Mutating a nanobody against Ehrlichia CyaY

The target is the iron donor protein CyaY from Ehrlichia: MSNSLCISDFQSLSYNLLNTLTEMIDKVDIDGVLECENYDGVVKISDSQGNVYVINKHEPSMQIWIASPISGSVRFSYDESSNTWISDKNDELFDFLRSEIRILFDIVI

The starting binder is a nanobody, numbered sequentially along its chain: QVQLQESGGGLVQPGGSLRLSCAASGFTFSDNNMYWVRQAPEKGLEWVSTIQADDGTAYYKESVKGRFTVSRDNAKNTLYLQMNSLKPEDAAQYYCATFINSGPHSRTEYRGQGTQVTVSS

The two are predicted to dock like this:
Amino acid sequence: MSNSLCISDFQSLSYNLLNTLTEMIDKVDIDGVLECENYDGVVKISDSQGNVYVINKHEPSMQIWIASPISGSVRFSYDESSNTWISDKNDELFDFLRSEIRILFDIVI
Amino acid sequence: QVQLQESGGGLVQPGGSLRLSCAASGFTFSDNNMYWVRQAPEKGLEWVSTIQADDGTAYYKESVKGRFTVSRDNAKNTLYLQMNSLKPEDAAQYYCATFINSGPHSRTEYRGQGTQVTVSS
């Protein structure tokens, strides 16, 4: 069984994920070209060109939902065997964001 | 080998229309979300539109919504962008693109060479 997650585990894991994303972007965005907000379970990453990522926890499904300007709506579930967040197309969440952020913002996370 | 080839760009007056095409090969087109991005000189890459593989849902940047229509023909492995009511701000090199997962945690973007859209009075 790949998932025995309870809601309190999800809340802890999702909180850590959202904070980690914010910290990673703040550290690598040396030129300050992105605005990154982390508020009430939602991370919003935007630039001056109108590119916006919205990353939020969705408690009813215990998923992380990403609204990507490139890929549209993508939903990630926590995979306990790998300790990573995985989409239905087998994308790992950080790999997914890294590949798109590299293209749109020329930033490596 | 993954290949994407855009066509249909050109010069048009403000308010005019163009239809871009993107011929795809080397991957299972019907399984992959496809998107359009554009780049004006000395500007960053700008997402324009995405069409999903699963249900054909289309998403648009707000500034093009109602003017642009993305579509796909899975039988012809072709992505389209119908651009109406073109404005000078739409002038850019337009690229079609996709991400392909070539293995666990391996995700690669493929993008064509682009086609130029110029809007001038």

All structures and binding outcomes here are computed predictions, and none comes from an experiment.

Could Thr50His boost the binder's affinity for the target? No, it likely reduces binding sharply. In the starting design, our reference, Thr50 of CDR2 hydrogen-bonds to the backbone of target Ile70 and rests against Ile70 and Ser71. Histidine yields no reliable model of the complex, perhaps because its ring is too bulky so close to this loop.

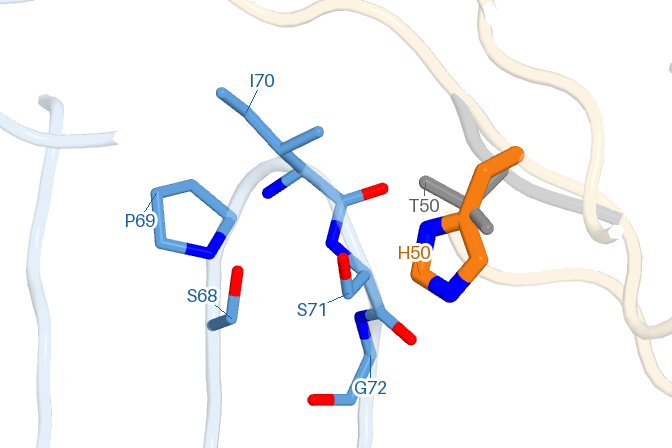
Thr50His is overlaid on the reference pose near target Ile70 and Ser71, with the old side chain gray, the new one orange and target residues blue. Throughout, dashed lines are the polar contacts of just the one model drawn; the description keeps to bonds found in a majority of the models.

What does His105Arg do to binding? It leaves predicted binding about unchanged. Either side chain at this CDR3 position lies against target Glu92 and Asp95. Arginine loses the hydrogen bond to Asp95, though its positive charge near two acidic residues may compensate. His105 stays.

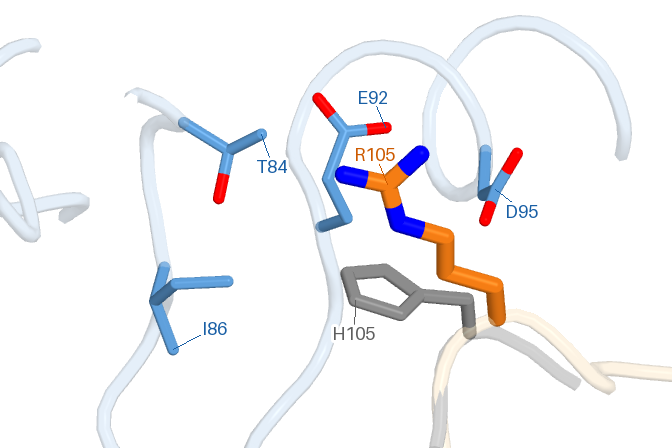
His105Arg is shown beside target Glu92 and Asp95.

Is it true that Phe99Tyr weakens the binder? Yes, it is predicted to become much weaker. Phe99 of CDR3 nestles among target Ile70, Ser99, Glu100 and Ile103. With tyrosine, the binder cannot be placed confidently, suggesting that the added hydroxyl is hard to accommodate in this partly hydrophobic site.

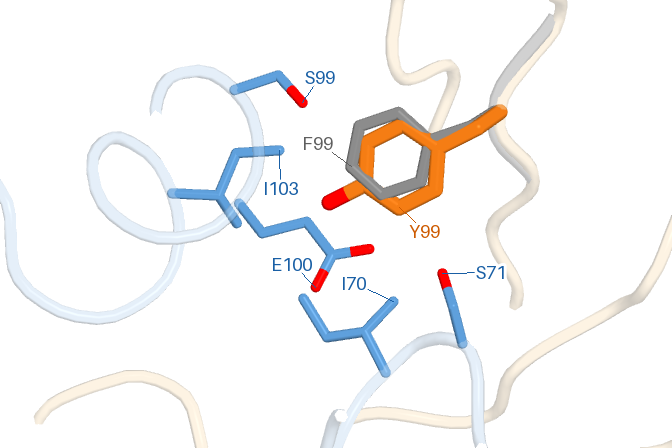
Phe99Tyr is overlaid on the reference pose near target Ile70, Ser99, Glu100 and Ile103.

Is Phe99His/Arg107Lys/Glu109Asn worth making? Probably not; binding is predicted to fall steeply. In the reference, Arg107 of CDR3 forms salt bridges with target Asp91 and Glu100, hydrogen-bonds to Ser71 and Ser99, and leans on Phe96. Binder Phe99 and Glu109 both contact target Ile103. The variant has no dependable bound structure, and no single mutation can take the blame.

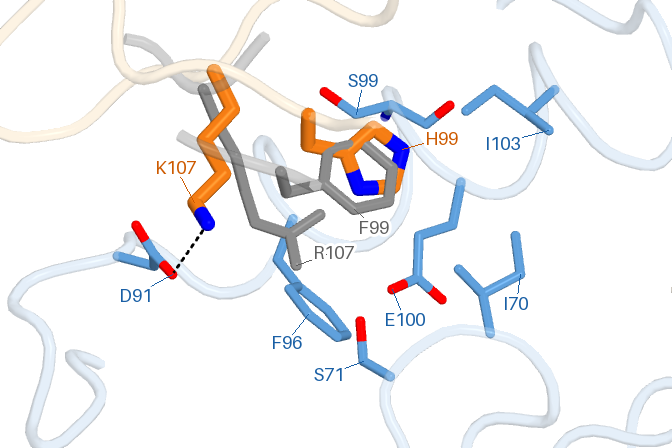
Arg107Lys and Phe99His are shown with target Asp91, Phe96, Glu100 and Ile103.

Is Asn33Tyr/Tyr59Ser/Phe99Tyr likely to strengthen binding? No, it is predicted to weaken it. Tyr33 in CDR1 gains a hydrogen bond to target Ser71, as does the binder's unchanged Gln52. However, Ser59 in CDR2 gives up the packing against target Gly72, and Tyr99 lacks phenylalanine's contact with target Ile103. The lost packing may outweigh the new bonds.

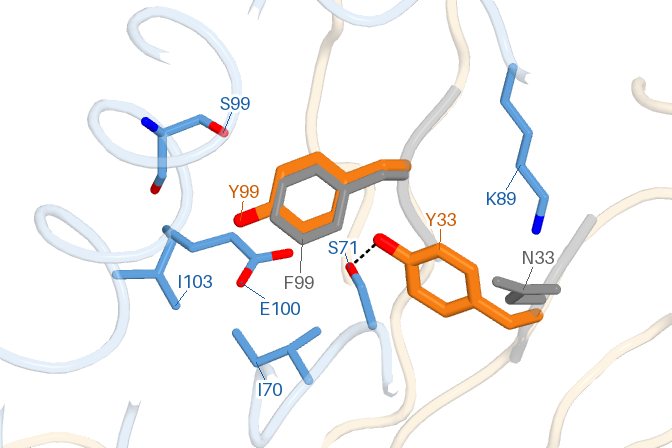
Phe99Tyr and Asn33Tyr are shown with target Ile70, Ser71, Glu100 and Ile103.

With Gln52Leu, would the binder hold the target more firmly? Yes, a firmer hold is predicted. Gln52 in CDR2 only grazes target Ser71, Gly72 and Ser73, whereas leucine settles against Ser71 and Gly72. Binder Tyr35 and Trp47 also reach target Ile103, although Trp47, Thr50 and Lys61 lose hydrogen bonds to the target backbone. Leucine plausibly covers the loop without the cost of burying an amide. This variant becomes the reference.

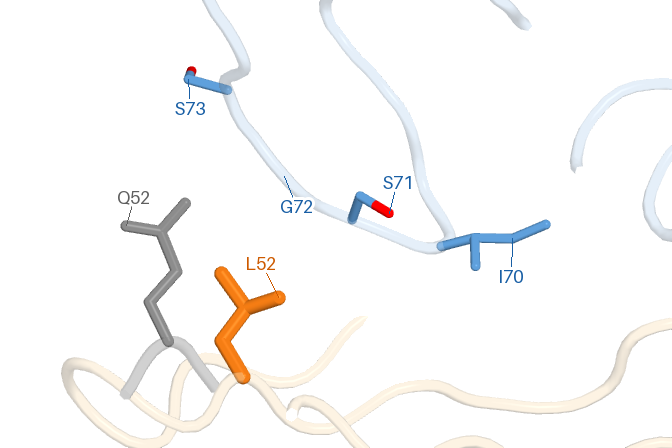
Gln52Leu is shown beside target Ser71, Gly72 and Ser73.

Could Tyr59Leu raise affinity? Yes, a large rise is predicted. Tyr59 lies against target Pro69 and Gly72, which leucine merely brushes, so the local contacts do not explain the gain. Elsewhere, framework Gly44 and Leu45 gain backbone hydrogen bonds to target Gln49 and Asn51, and Leu45 replaces Tyr35 and Trp47 against target Ile103. Removing the ring may let the binder seat itself better. Leu59 joins Leu52 in the reference.

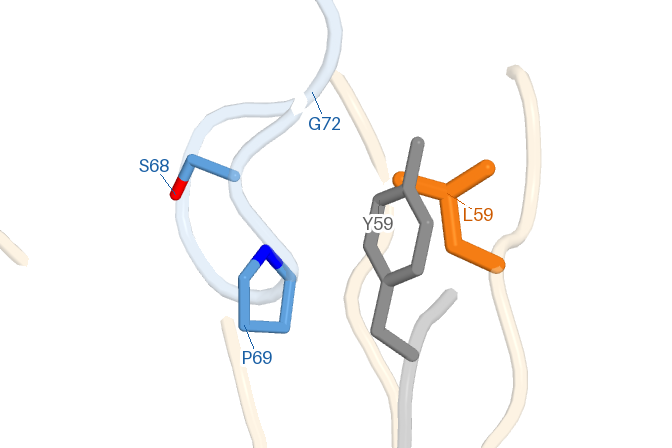
Tyr59Leu is shown beside target Ser68, Pro69 and Gly72.

How does Tyr35Asn/Leu59Ile/Arg107Lys affect binding? It severely impairs predicted binding. The mutations remove the CDR1 ring resting on target Ile70, alter the branching at position 59, and replace the arginine spanning target Asp91 and Glu100. No trustworthy pose emerges. Lysine keeps the charge but may be unable to make arginine's spread of hydrogen bonds, though this trial does not isolate it.

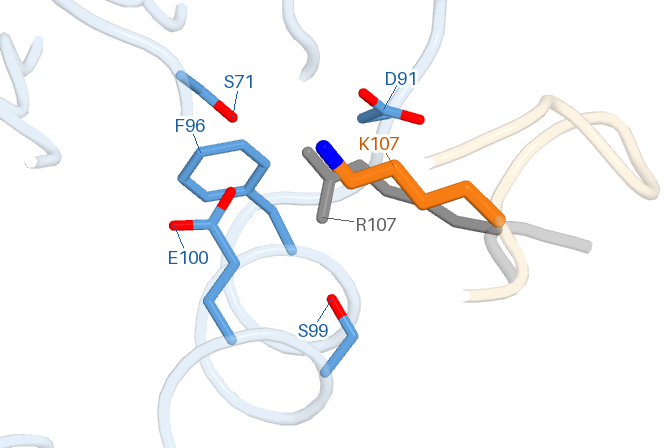
Arg107Lys is overlaid on the reference pose near target Asp91, Phe96 and Glu100.

Is it true that Asn33Gln/Phe99Thr/Arg107Gln makes a weaker binder? Yes, a far weaker one is expected. Asn33 has little contact to lose, but threonine offers much less packing surface than Phe99, and neutral glutamine cannot form the salt bridges of Arg107. These two are the likelier causes, although the bound arrangement is too uncertain to inspect.

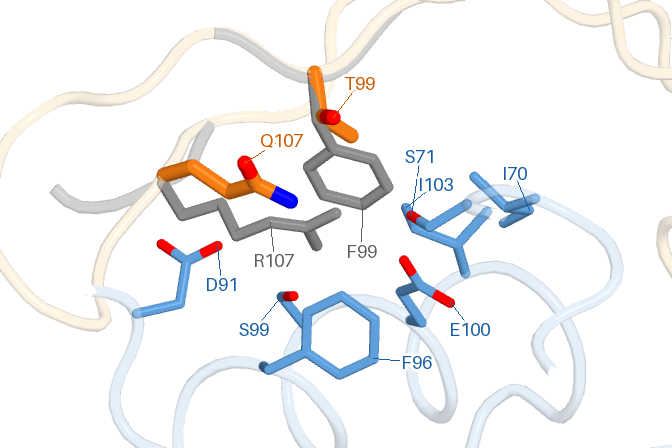
Arg107Gln and Phe99Thr are overlaid on the reference pose near target Asp91, Glu100 and Ile103.

Would Arg107Leu be worthwhile? Probably not; a large drop in binding is predicted. Leucine could in principle lie against target Phe96, but it can neither pair with Asp91 and Glu100 nor hydrogen-bond through its side chain to Ser71 and Ser99. No convincing complex results. This lone mutation suggests that the site depends on arginine's charge, reach or both.

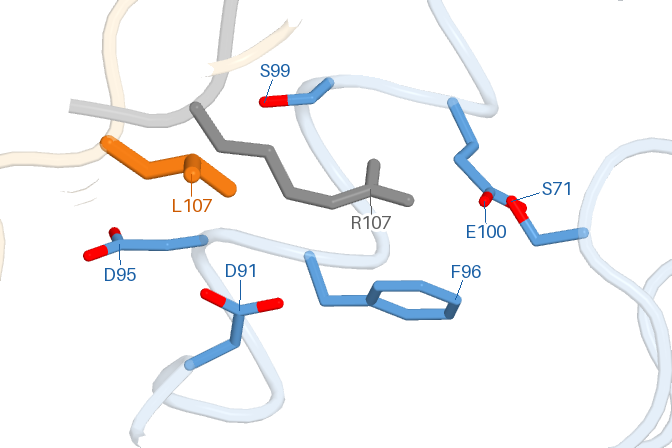
Arg107Leu is shown with target Asp91, Phe96, Ser99 and Glu100.

Is Phe99Ile/Asn101Lys/Ser106Gly likely to tighten binding? Yes, tighter binding is predicted. Within CDR3, Lys101 turns a hydrogen bond with target Asp91 into a salt bridge and also bonds to the backbone of target Lys89. Ile99 keeps target Glu100 and Ile103 but leaves Ile70 and Ser99, while position 106 makes no lasting contact before or after. The new charge pair may drive the gain, but the effects cannot be separated. All three mutations enter the reference.

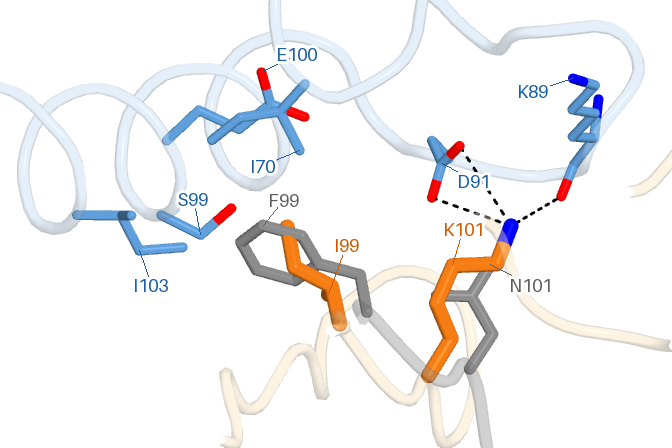
Phe99Ile and Asn101Lys are shown with target Lys89, Asp91, Glu100 and Ile103.

Would Ile99Leu give the binder a firmer grip? No, the computed grip is about the same. Both isomers contact target Glu100 and Ile103, so the exact branching seems unimportant. Binder Arg107 loses its salt bridge to target Asp91 but gains a hydrogen bond to the backbone of Phe96. The reference keeps Ile99.

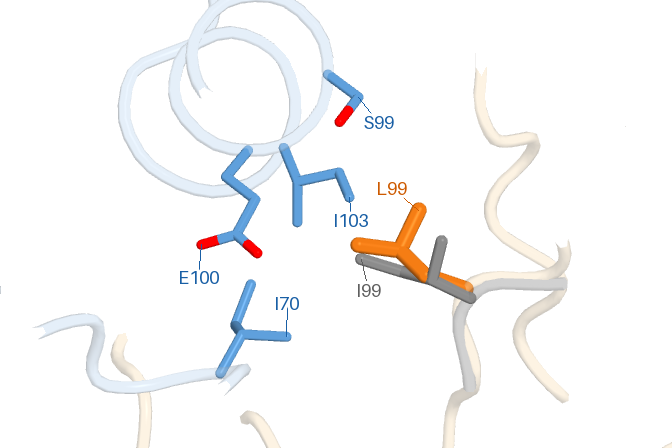
Ile99Leu is shown beside target Glu100 and Ile103.

Could Thr50Leu/Pro104Tyr/Arg107Gln improve affinity? No, predicted affinity falls a long way. Leucine lacks the hydroxyl of Thr50, a residue now hydrogen-bonded to the backbone of target Pro69, and glutamine lacks the charge of Arg107. Pro104 in CDR3 has no stable target contact to give up. The variant cannot be positioned reliably, so each mutation's share is unknown.

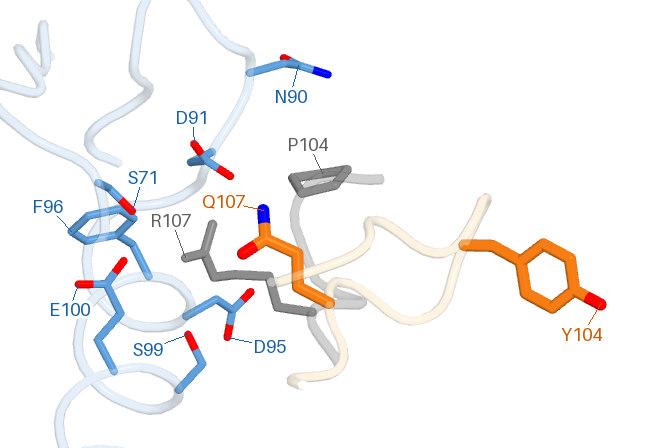
Arg107Gln and Pro104Tyr are overlaid on the reference pose near target Asn90, Asp91 and Glu100.

What does Thr50Gly/Asp54Glu/Ile99Val do to binding? It greatly impairs modelled binding. Gly50 loses threonine's hold on target Pro69 and Ile70, while Glu54 in CDR2 preserves a salt bridge to target Lys89 and Val99 still meets target Ile103. Binder Tyr35 gains hydrogen bonds, but Gly44, Leu45 and Trp47 lose their backbone bonds to target Gln49 and Asn51. Removing threonine may unseat the framework, although it is not tested alone here.

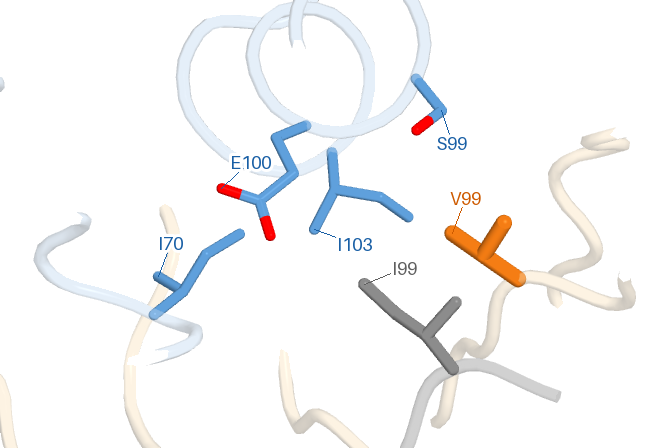
Ile99Val is shown beside target Ser99, Glu100 and Ile103.

Is it true that Leu59Asn weakens binding? Yes, and the predicted loss is large. Asparagine actually makes more contact than leucine, touching target Pro69 and hydrogen-bonding to its backbone. Yet binder Gly44 loses its bond to target Gln49, and Ile99 parts from target Glu100. The new bond may draw the binder into a poorer position, or fail to repay the cost of stripping water from the amide.

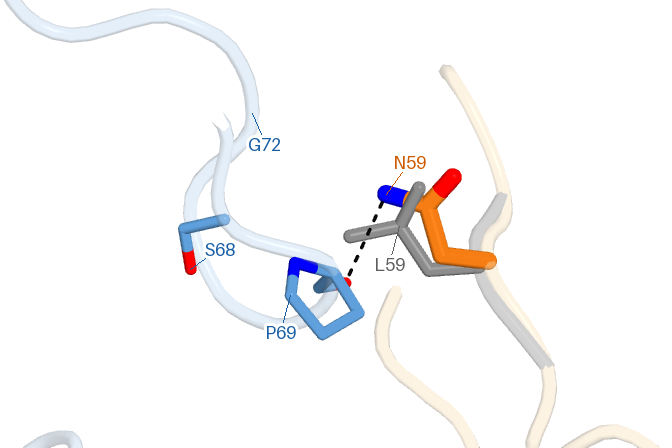
Leu59Asn is shown near target Ser68, Pro69 and Gly72, with the old binder overlaid on the new pose.

Is Ile99Arg worth adopting? Probably not; binding is predicted to drop heavily. Arg99 keeps isoleucine's packing and adds a salt bridge to target Glu100 and a hydrogen bond to target Ser99. Meanwhile, binder Arg107 loses its contacts with target Phe96 and Ser99. The two arginines may compete for the same stretch of helix.

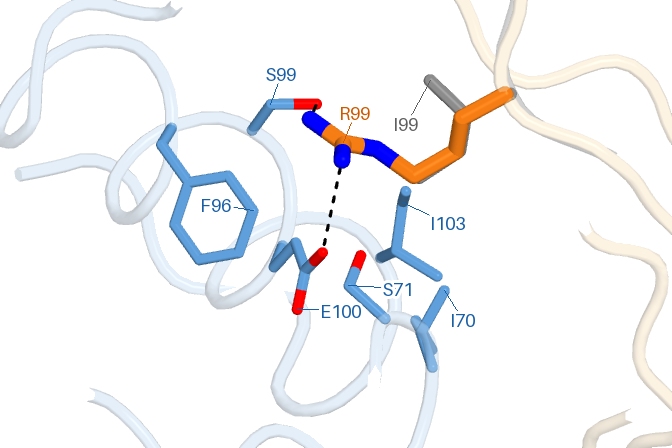
Ile99Arg is shown with target Phe96, Ser99, Glu100 and Ile103.

Is Ile99Ala likely to strengthen binding? No, it is predicted to be neutral. Alanine only skims target Ile103 and no longer reaches Glu100, so bulk appears dispensable here. Binder Arg107 again loses contacts with target Phe96 and Ser99, but its new backbone bond to Ser99, and one from Lys101 to the backbone of target Asn90, may compensate. Ile99 stays.

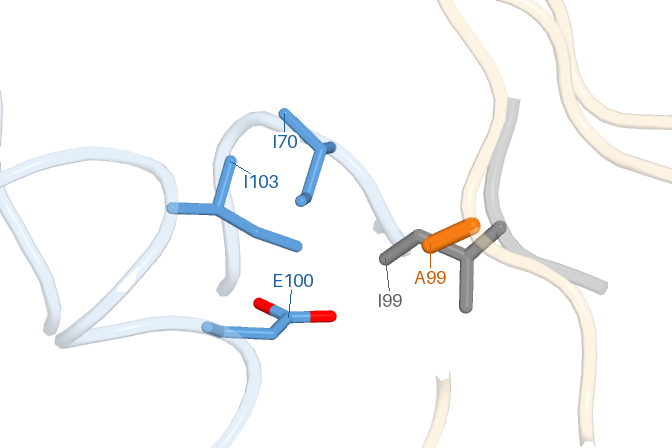
Ile99Ala is shown with target Ile70, Glu100 and Ile103.

With Leu59Ser/His105Asp/Arg107Met, would the binder hold on more firmly? No, it is expected to hold far less firmly. Met107 touches target Asp91 and Ser99 but forms no salt bridges. Asp105 loses histidine's hydrogen bond to target Asp95 and may be repelled by that acidic surface. Ser59, like leucine, makes only glancing contact. The shift in charge is a plausible cause, though all three mutations could contribute.

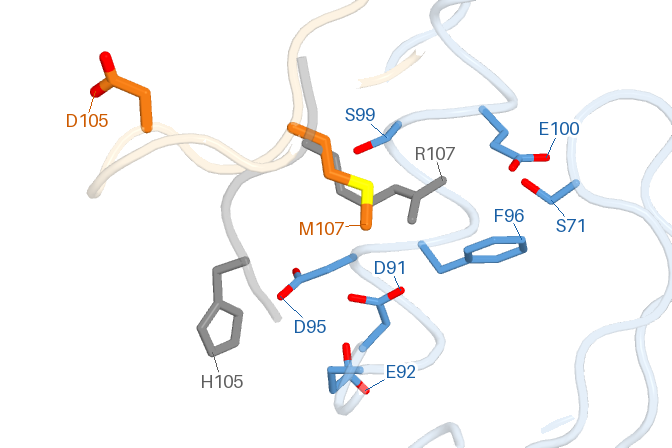
Arg107Met and His105Asp are shown with target Asp91, Asp95, Ser99 and Glu100.

Could Asp54Gln boost affinity? No, predicted binding stays level. The salt bridge from Asp54 to target Lys89 becomes a hydrogen bond, which suggests that a neutral polar partner serves this lysine about equally well. The reference keeps Asp54.

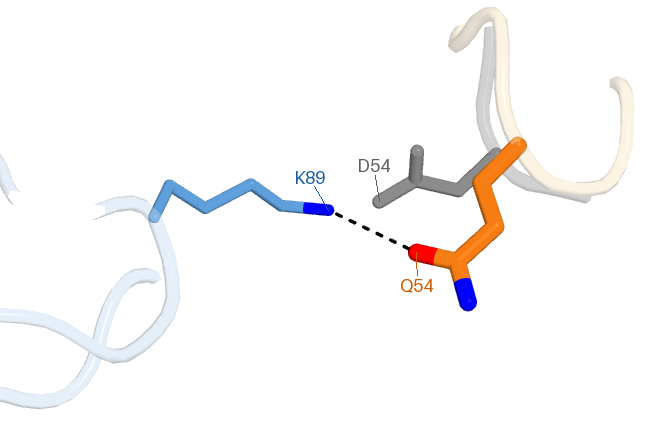
Asp54Gln is shown beside target Lys89.

The best design overall carries Gln52Leu/Tyr59Leu/Phe99Ile/Asn101Lys/Ser106Gly, has a confidently modelled interface, and is predicted to bind far better than the starting design: QVQLQESGGGLVQPGGSLRLSCAASGFTFSDNNMYWVRQAPEKGLEWVSTILADDGTALYKESVKGRFTVSRDNAKNTLYLQMNSLKPEDAAQYYCATIIKSGPHGRTEYRGQGTQVTVSS

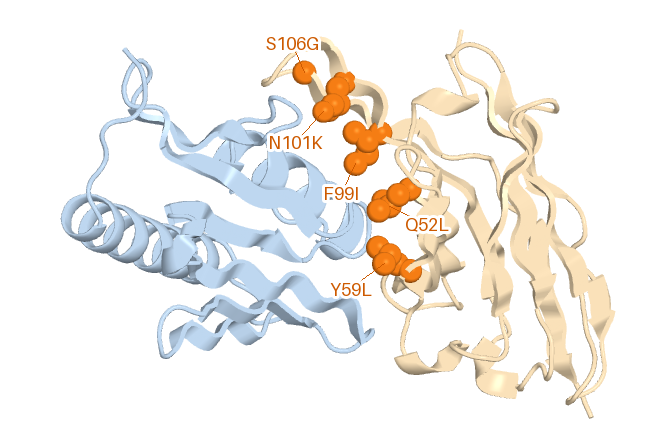
The whole final complex is shown with the target pale blue, the binder pale orange and the side chains that differ from the start as orange spheres.

What, then, does CyaY want from a binder? The predictions favor positive charge in CDR3 facing its acidic residues: above all Arg107, spanning target Asp91 and Glu100, accompanied by Lys101 at Asp91 and histidine or arginine at position 105 beside Asp95. They favor a nonpolar side chain at binder position 99, near target Ile103, where isoleucine, leucine and alanine fare alike.

Along the target loop from Pro69 to Gly72, they favor the small, hydrogen-bonding Thr50 and leucines at binder positions 52 and 59, with the framework backbone bonded to target Gln49 and Asn51. Position 54 accepts aspartate or glutamine opposite target Lys89. They argue against replacing Arg107, and against histidine at 50, asparagine at 59, and tyrosine or arginine at 99, even where the new side chain adds contacts of its own.